User: How does this starting design, an 83-residue minibinder, sit on its target, a DUF302 domain-containing protein from a Bacteroidia bacterium?

Target: MFIENNSRFDFDTTVEKIRELVANGGWSLLHVHDIKGIIGNKGYDVLPVTVMEVCKAPLSAKILGSDDDRAISVMMPCRISVYQKGNGDVVIGRMDAASMATGMEGAGAEVMLEAFRQMEEILAPVLV

Starting design: SEQAKEFRDRLFDLQMRYLRAKRNGASLEELREIYREMLELLDEIERVAERRGDSMATQYVKTLRRMAENMLEKIEREIEKAQ

Co-folded model of the target and the binder:
């Protein structure tokens, strides 16, 4: 369902490293959601969690170019979660694309798998 | 774990093999064989998850196996139609 790895770095450094790696990989960082801050403004307190939305426009365009594949937009843009546990560990989470592709047949699914392959390469330097 | 990563990599490779083969016009028999390999891998993953007592992983893999079985059945029916 999800892939999770511990980060080599503390929470803030992990987020900054991922921002750099995304840009260096030719991907765009569309949004960064500081979930702790967002729900903190509503009176709830949780440990740090940030969700980063990333995309590579040529891959997105290939997926969305056919009506047969446009349902894949439910999982777009790609999201990377960074969260800190009570024991101090910083975890990087994302979807398991191989599992999600089970039963898919279209060209868009192939492009989706390629996108997740590139995302795994982008993340590799920060993963334990 | 290292084994979990190995399983994910093998599943990824099989998924990509299927999708590329389909795009390149592979025979229905070739597509069927890829899905048979995928079912064998999913069976192996399920057995490992059960042995570890990981009930959430076991149920998730059972769902994936059912989806792969449905796809294999679809391919089998298409082979029958082509005959």
């Amino acid at each position: 369902m999800f892939i999770e790895n511990n980060s080599r770095f503390d929470f803030d450094t992990t987020v900054e490293k991922i921002r750099e790696l995304v840009a260096n990989g030719g991907w765009s960082l569309l949004h960064v959601h500081d979930i702790k801050g967002i729900i903190g403004n509503k009176g709830y307190d949780v440990l740090p969690v940030t969700v980063m939305e990333v995309c590579k426009a040529p891959l997105s365009a290939k997926i969305l170019g056919s009506d047969d594949d446009r349902a894949i937009s439910v999982m777009m843009p790609c999201r990377i979660s960074v969260y800190q546990k009570g024991n101090g560990d910083v975890v990087i989470g994302r979807m398991d694309a191989a599992s999600m592709a089970t039963g898919m047949e279209g060209a868009g699914a192939e492009v989706m798998l390629e996108a997740f392959r590139q995302m795994e390469e982008i993340l590799a330097p920060v993963l334990v | 774990s290292e084994q979990a990563k190995e399983f994910r990599d093998r599943l990824f490779d099989l998924q990509m093999r299927y999708l590329r083969a389909k795009r390149n016009g592979a025979s229905l028999e070739e597509l069927r064989e890829i899905y048979r390999e995928m079912l064998e891998l999913l069976d192996e993953i399920e057995r490992v998850a059960e042995r570890r007592g990981d009930s959430m992983a076991t149920q998730y893999v059972k769902t994936l196996r059912r989806m792969a079985e449905n796809m294999l059945e679809k391919i089998e029916r298409e082979i029958e139609k082509a005959q």

Expert: It lies mainly against target residues 98 to 117, where two helical stretches flank a loop. On binder helix 1, F12, M16 and L19 cover a patch including target A98, A109 and L113, Q15 hydrogen-bonds to target A98 and T102, and R20 and R23 pair with target E110. Binder Y35 reaches the loop from helix 2, while helix 3 runs past target S99, T102 and G103. Binder Y18, K22 and K74 gather around the loop's E105.

All structures and outcomes here are computed predictions, and none comes from an experiment.

User: What happens with L64N and M71L together, both in helix 3?

Expert: The mutant ranks worse than the start. Binder L64 rests against target S99, whereas N64 hydrogen-bonds to target D96 and S99. Binder M71 lies on target G103 and E105, but L71 only grazes T102. The binder shifts, and its R8, L11 and F12 lose contacts. Neither substitution can be blamed alone.

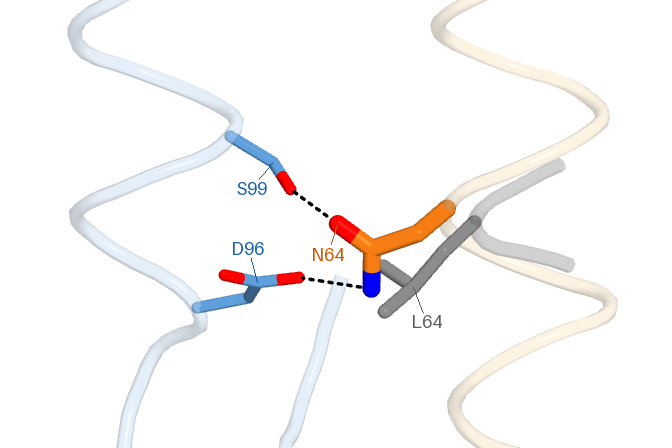
L64N near target D96 and S99, with the old binder laid onto the new pose, the old side chain gray, the new one orange and target residues blue. Dashes in these pictures mark polar contacts in a single prediction; the text follows the consensus of the predictions, so the two can differ.

User: And Y35Q, in helix 2?

Expert: Predicted affinity is lower. The tyrosine hydrogen-bonds to the backbone of target G103, while glutamine, probably too short for that gap, finds no lasting partner. Binder Y18 also loses its hold on target E105.

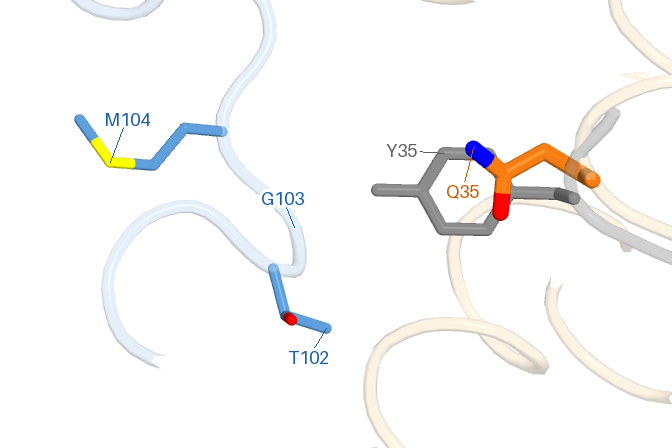
Y35Q beside target T102, G103 and M104.

User: How about Q15S with M16E, in helix 1?

Expert: This pair comes out behind in the prediction. Serine gives up the glutamine's hydrogen bonds to target T102 and the A98 backbone. Binder E16 trades methionine's packing against target E110 and L113 for a salt bridge with R117, but sits near the like-charged E114. Either lost contacts or repulsion could be responsible.

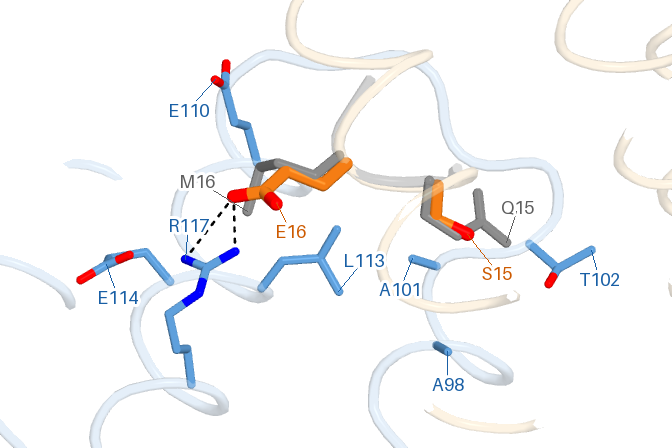
Q15S and M16E among target A98, T102, L113, E114 and R117.

User: What does R23E do?

Expert: The modelled interface deteriorates. This helix 1 arginine forms a salt bridge with target E110, and glutamate puts a negative charge there instead, likely turning attraction into repulsion.

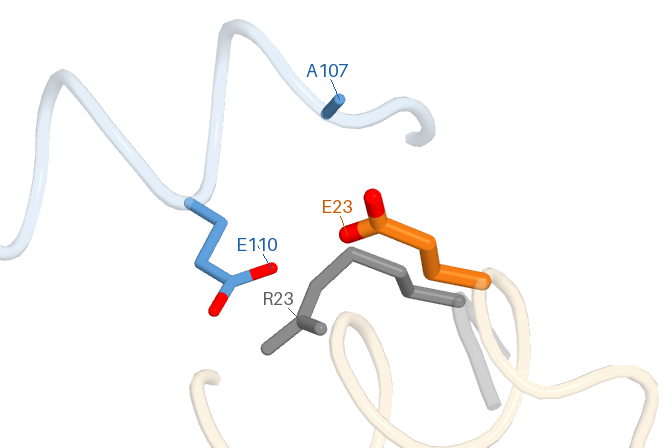
R23E with target A107 and E110.

User: What about M16K?

Expert: It scores below the start, which is still the running best. Methionine lies against target E110 and L113, whereas lysine only brushes L113, and binder R20 loses its bridge to target E110. As with glutamate, a charged side chain seems a poor replacement for nonpolar packing here.

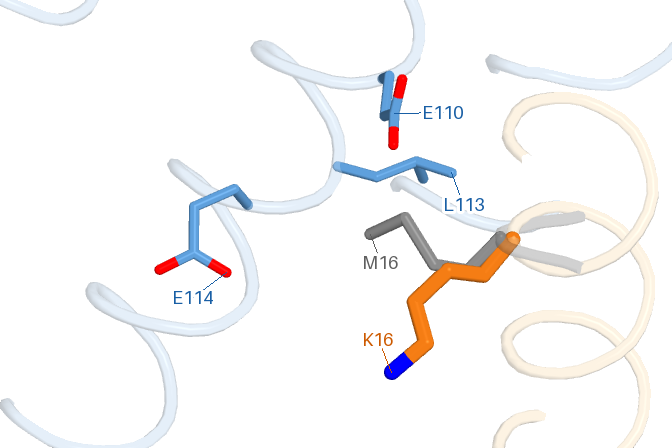
M16K facing target E110, L113 and E114.

User: How does Q15N fare?

Expert: It ranks better and becomes the running best. Asparagine keeps the hydrogen bonds to target T102 and the A98 backbone and still touches A101, although binder M67 comes away from target T102. The shorter amide may fit this space more comfortably while retaining the bonds serine loses, but no added contact explains the gain.

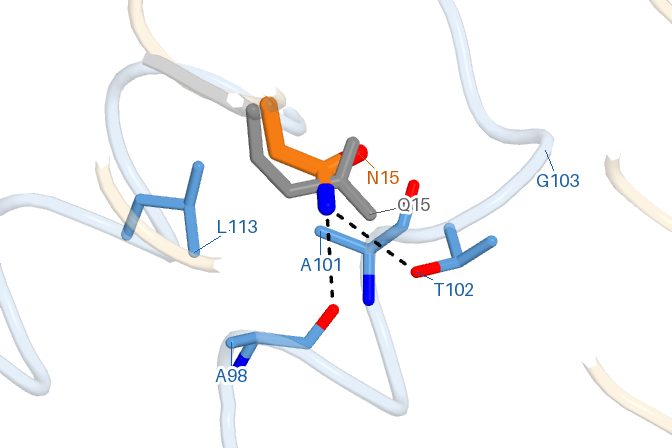
Q15N among target A98, A101 and T102.

User: With N15 in place, what does F12M do?

Expert: Predicted affinity is lower. The phenylalanine on helix 1 spans target A98, L113 and R117, and methionine keeps only A98 and L113. Losing R117 may contribute, though this alone does not show that the contact is needed.

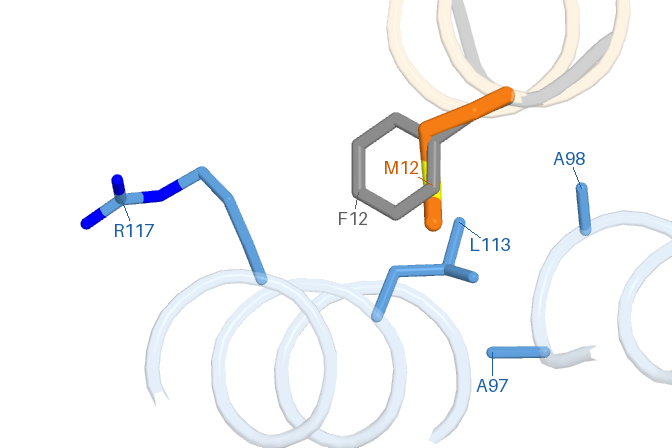
F12M near target A98, L113 and R117.

User: And N15P together with M16K?

Expert: The mutant ranks far worse. The prediction cannot place the binder reliably, so there are no new contacts to read. Proline lacks the amide that bonds to target A98 and T102, and it may distort helix 1. M16K is already unfavorable alone, so proline's share is uncertain.

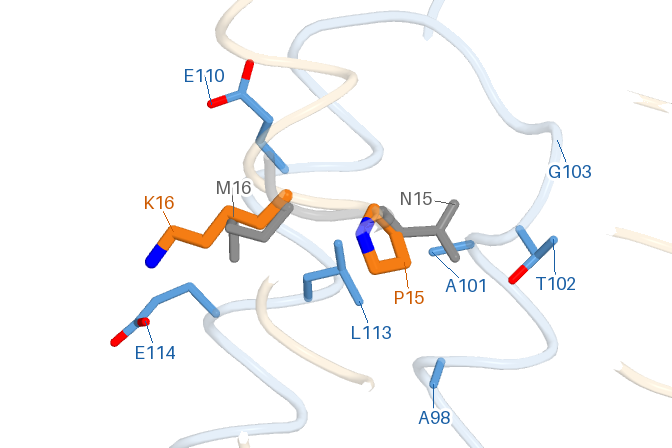
N15P and M16K with target A98, T102, E110 and L113.

User: What comes of F12Y with Y18F?

Expert: The pair comes out ahead in the prediction, and both substitutions join N15 in the running best. Binder Y12 stays against target L113 and R117 but leaves A98. Binder F18, further along helix 1, loses the hydrogen bond to target E105 but still rests its ring there. That bond appears dispensable, though the contacts do not reveal which substitution helps.

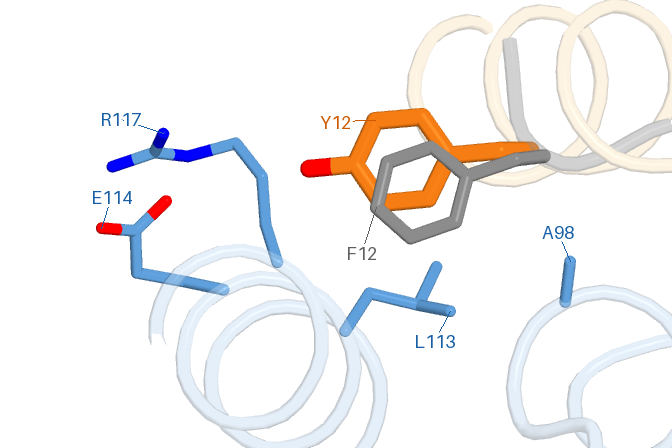
F12Y beside target A98, L113, E114 and R117.

User: What does M71L do by itself?

Expert: It ranks about the same, so M71 stays. Leucine covers target G103 and E105 as methionine does, suggesting that either nonpolar side chain serves. This casts suspicion on L64N in the earlier pair, although the surrounding sequence now differs.

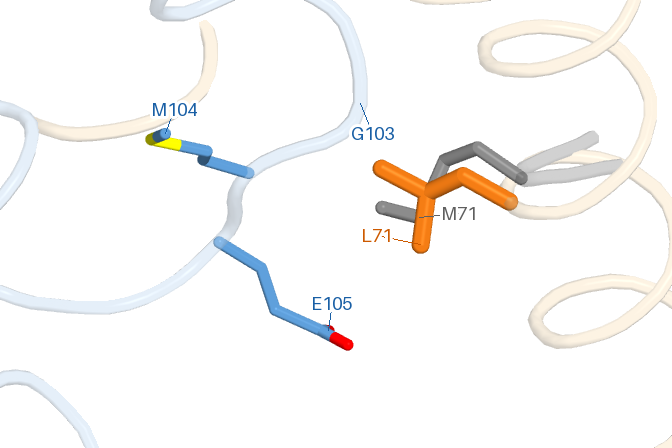
M71L next to target G103, M104 and E105.

User: How about Y12A?

Expert: Predicted affinity is essentially unchanged, and Y12 is kept. Alanine gives up the ring's packing against target L113 and R117 and only skims A98 and L113. The contacts do not explain why this is tolerated when F12M is not, but a large side chain seems optional in this design.

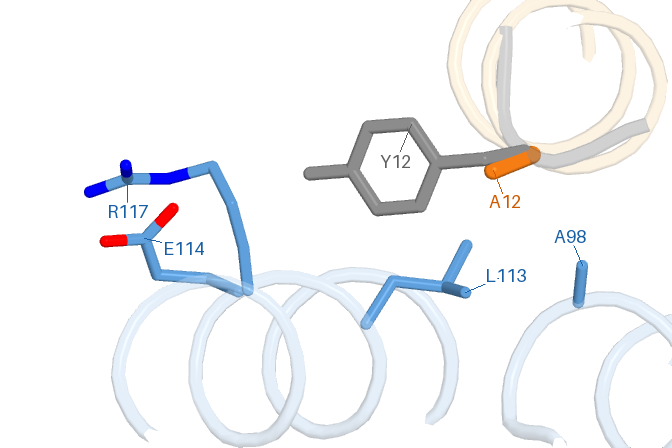
Y12A opposite target A98, L113 and R117.

User: What about F18A combined with R23Y?

Expert: This mutant scores far below the running best. Neither new side chain keeps a stable contact, so the ring against target E105 and the salt bridge from position 23 to target E110 both go. Binder K22 also stops packing against target E105, and binder Y35 loses its bond to target G103. Both substitutions could contribute.

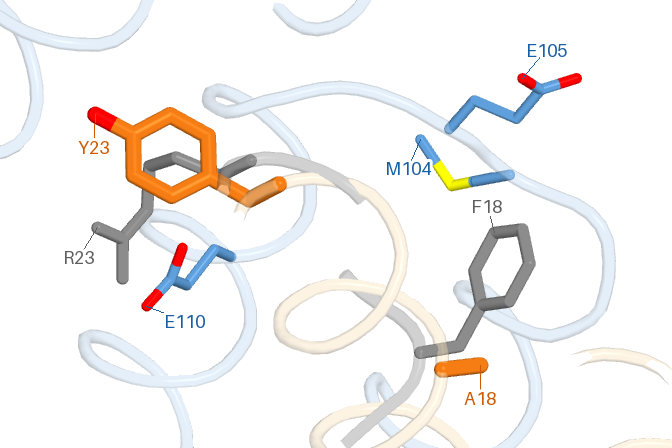
F18A and R23Y with target M104, E105 and E110.

User: And F18L alone?

Expert: The modelled interface deteriorates sharply. Leucine is nonpolar too, yet it does not maintain the contact with target E105. Binder K22 and Y35 suffer the same losses as in the previous mutant, and binder R20 parts from target E110. Since tyrosine and phenylalanine hold this spot while alanine and leucine do not, an aromatic ring probably helps seat the target loop against its other partners.

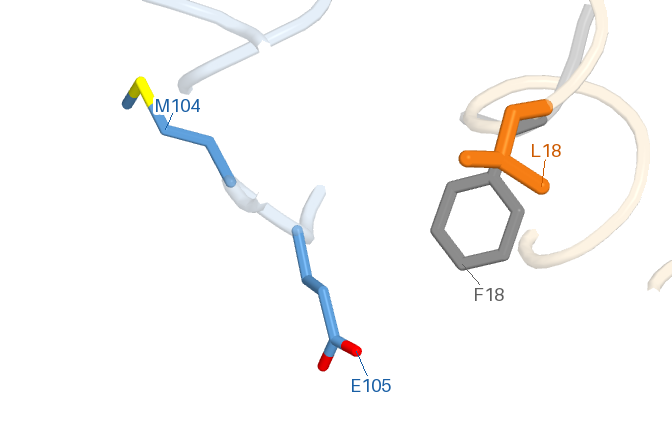
F18L beside target M104 and E105.

User: What happens with T63Q, in helix 3?

Expert: Predicted affinity is higher, and Q63 is carried into the running best. Neither threonine nor glutamine makes lasting contact with the target. Elsewhere, binder Y12 gains target F116, binder Y60 hydrogen-bonds to target S99, and binder L11 leaves target A98. The effect is presumably indirect, perhaps because glutamine suits a helix better than the branched threonine does.

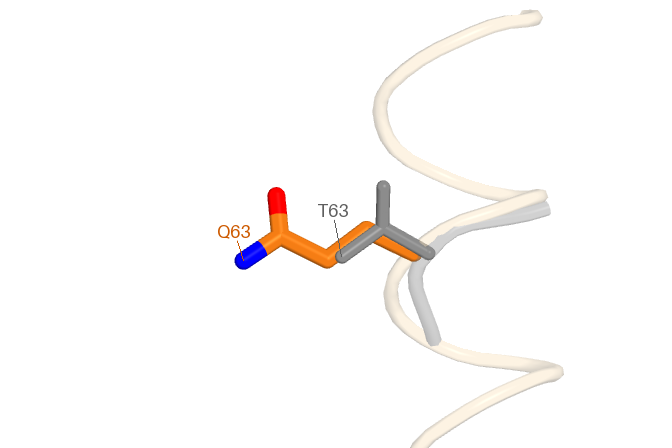
T63Q, with no target residue close enough to be drawn.

User: How does Y12K fare from there?

Expert: It falls far behind in the prediction. Tyrosine now lies against target L113, F116 and R117, while lysine just grazes A98 and L113. Given the earlier tolerance of alanine, lost packing may not be the whole cause. A positive charge near target R117 could be costly, or the ring may matter more with Q63 present.

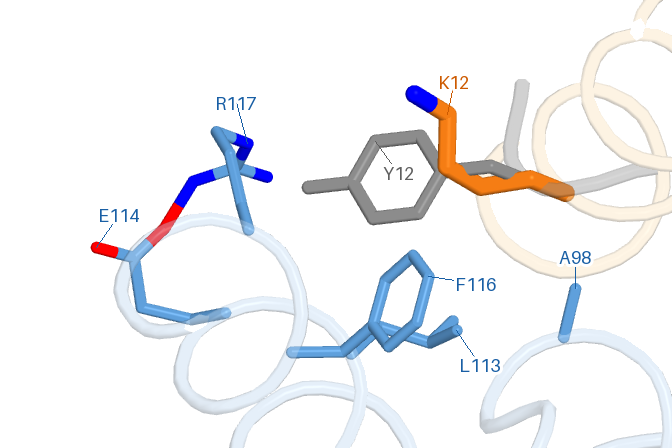
Y12K among target A98, L113, F116 and R117.

User: And M71L, now alongside Q63?

Expert: It again scores roughly level with the running best, and methionine remains. Both side chains rest on target G103 and E105, which supports the idea that they are interchangeable here.

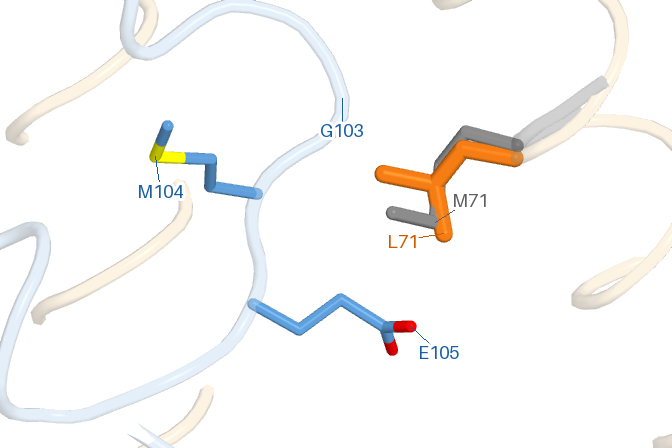
M71L with target G103, M104 and E105.

User: What does N15D do?

Expert: The mutant ranks worse. Aspartate keeps the contact with target A101 and the hydrogen bond to T102, but loses the bond to the A98 backbone. It has nearly asparagine's shape without the amide NH2, so the likely requirement is a donor that reaches the backbone carbonyl. Binder Y12 also exchanges target F116 for a bond to the L113 backbone.

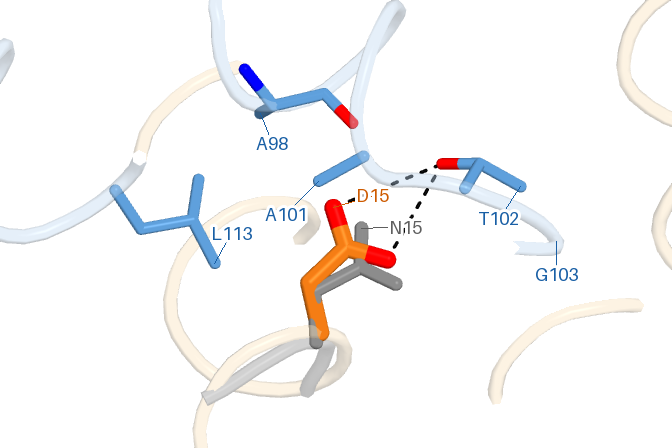
N15D near target A98, A101 and T102.

User: How about R8K in helix 1 with A68M in helix 3?

Expert: Predicted affinity is much lower. Lysine touches target I3 and D96 as arginine does, and methionine brushes target T102 and G103 where alanine brushes only T102. Binder K22 loses its salt bridge to target E105, binder Y35 gains a hydrogen bond there, and binder Y12 leaves target F116. Extra bulk at position 68 may disturb the fit around the loop, but neither substitution is tested alone.

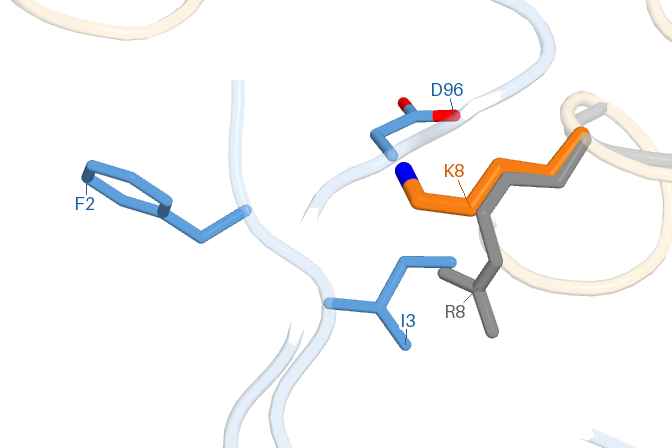
R8K beside target F2, I3 and D96.

User: What about L19N?

Expert: It ranks far worse. This helix 1 leucine nestles among target E105, A109 and E110. Asparagine keeps E110 and adds a hydrogen bond to the target G106 backbone, but loses the other packing. The new bond apparently cannot repay the loss of nonpolar contact.

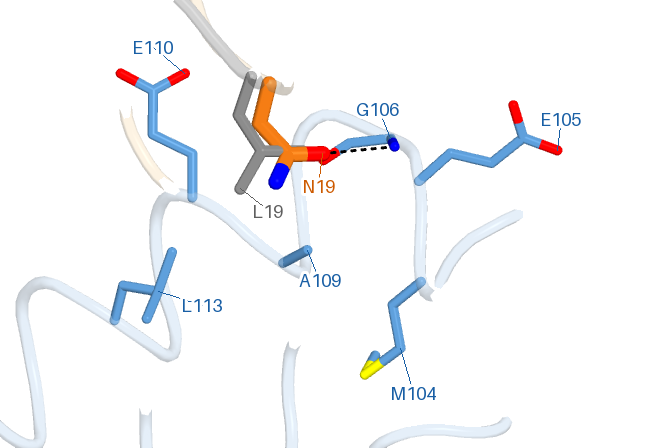
L19N among target E105, G106, A109 and E110.

User: Which design is best overall?

Expert: The one carrying F12Y, Q15N, Y18F and T63Q. It ranks far better than the start, and its interface is predicted with confidence.

Final design: SEQAKEFRDRLYDLNMRFLRAKRNGASLEELREIYREMLELLDEIERVAERRGDSMATQYVKQLRRMAENMLEKIEREIEKAQ

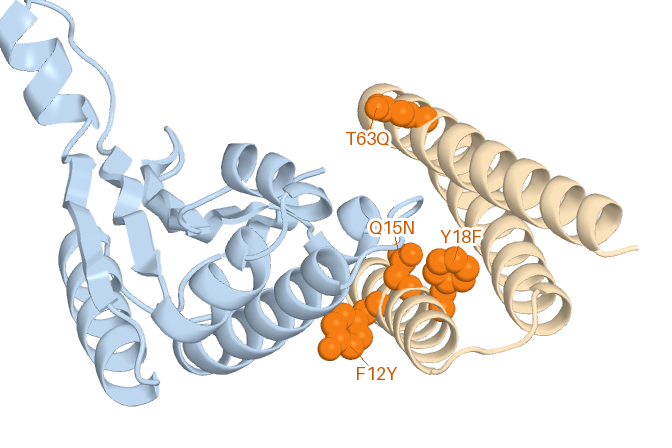
The whole final complex, with the target pale blue, the binder pale orange and side chains that differ from the start as orange spheres.

User: So what does this target want from a binder?

Expert: The predictions favor an interface carried by binder helix 1. Position 15 does best with asparagine, a short amide that bonds to target T102 and the A98 backbone. Position 18 calls for an aromatic ring against target E105, and nonpolar M16 and L19 suit the surface around target A109, E110 and L113. Tyrosine at 12 fits against target L113, F116 and R117, although alanine is tolerated in an earlier design.

Around that core, the favored design keeps positive charges facing the target's glutamates: binder R20 and R23 at E110, and binder K22 and K74 at E105. Of these, only R23 is tested directly. Binder Y35 supplies the reach to the target G103 backbone, position 71 accepts methionine or leucine, and glutamine is preferred over threonine at 63, away from the interface.

The predictions disfavor lysine or methionine at 12, aspartate at 15, lysine at 16, leucine at 18, asparagine at 19, a negative charge at 23 and glutamine at 35. Serine or proline at 15, M16E, F18A, R23Y, L64N, R8K and A68M are suspect too, but appear only in pairs. On this surface, trading nonpolar packing for a new polar bond repeatedly goes with lower predicted affinity.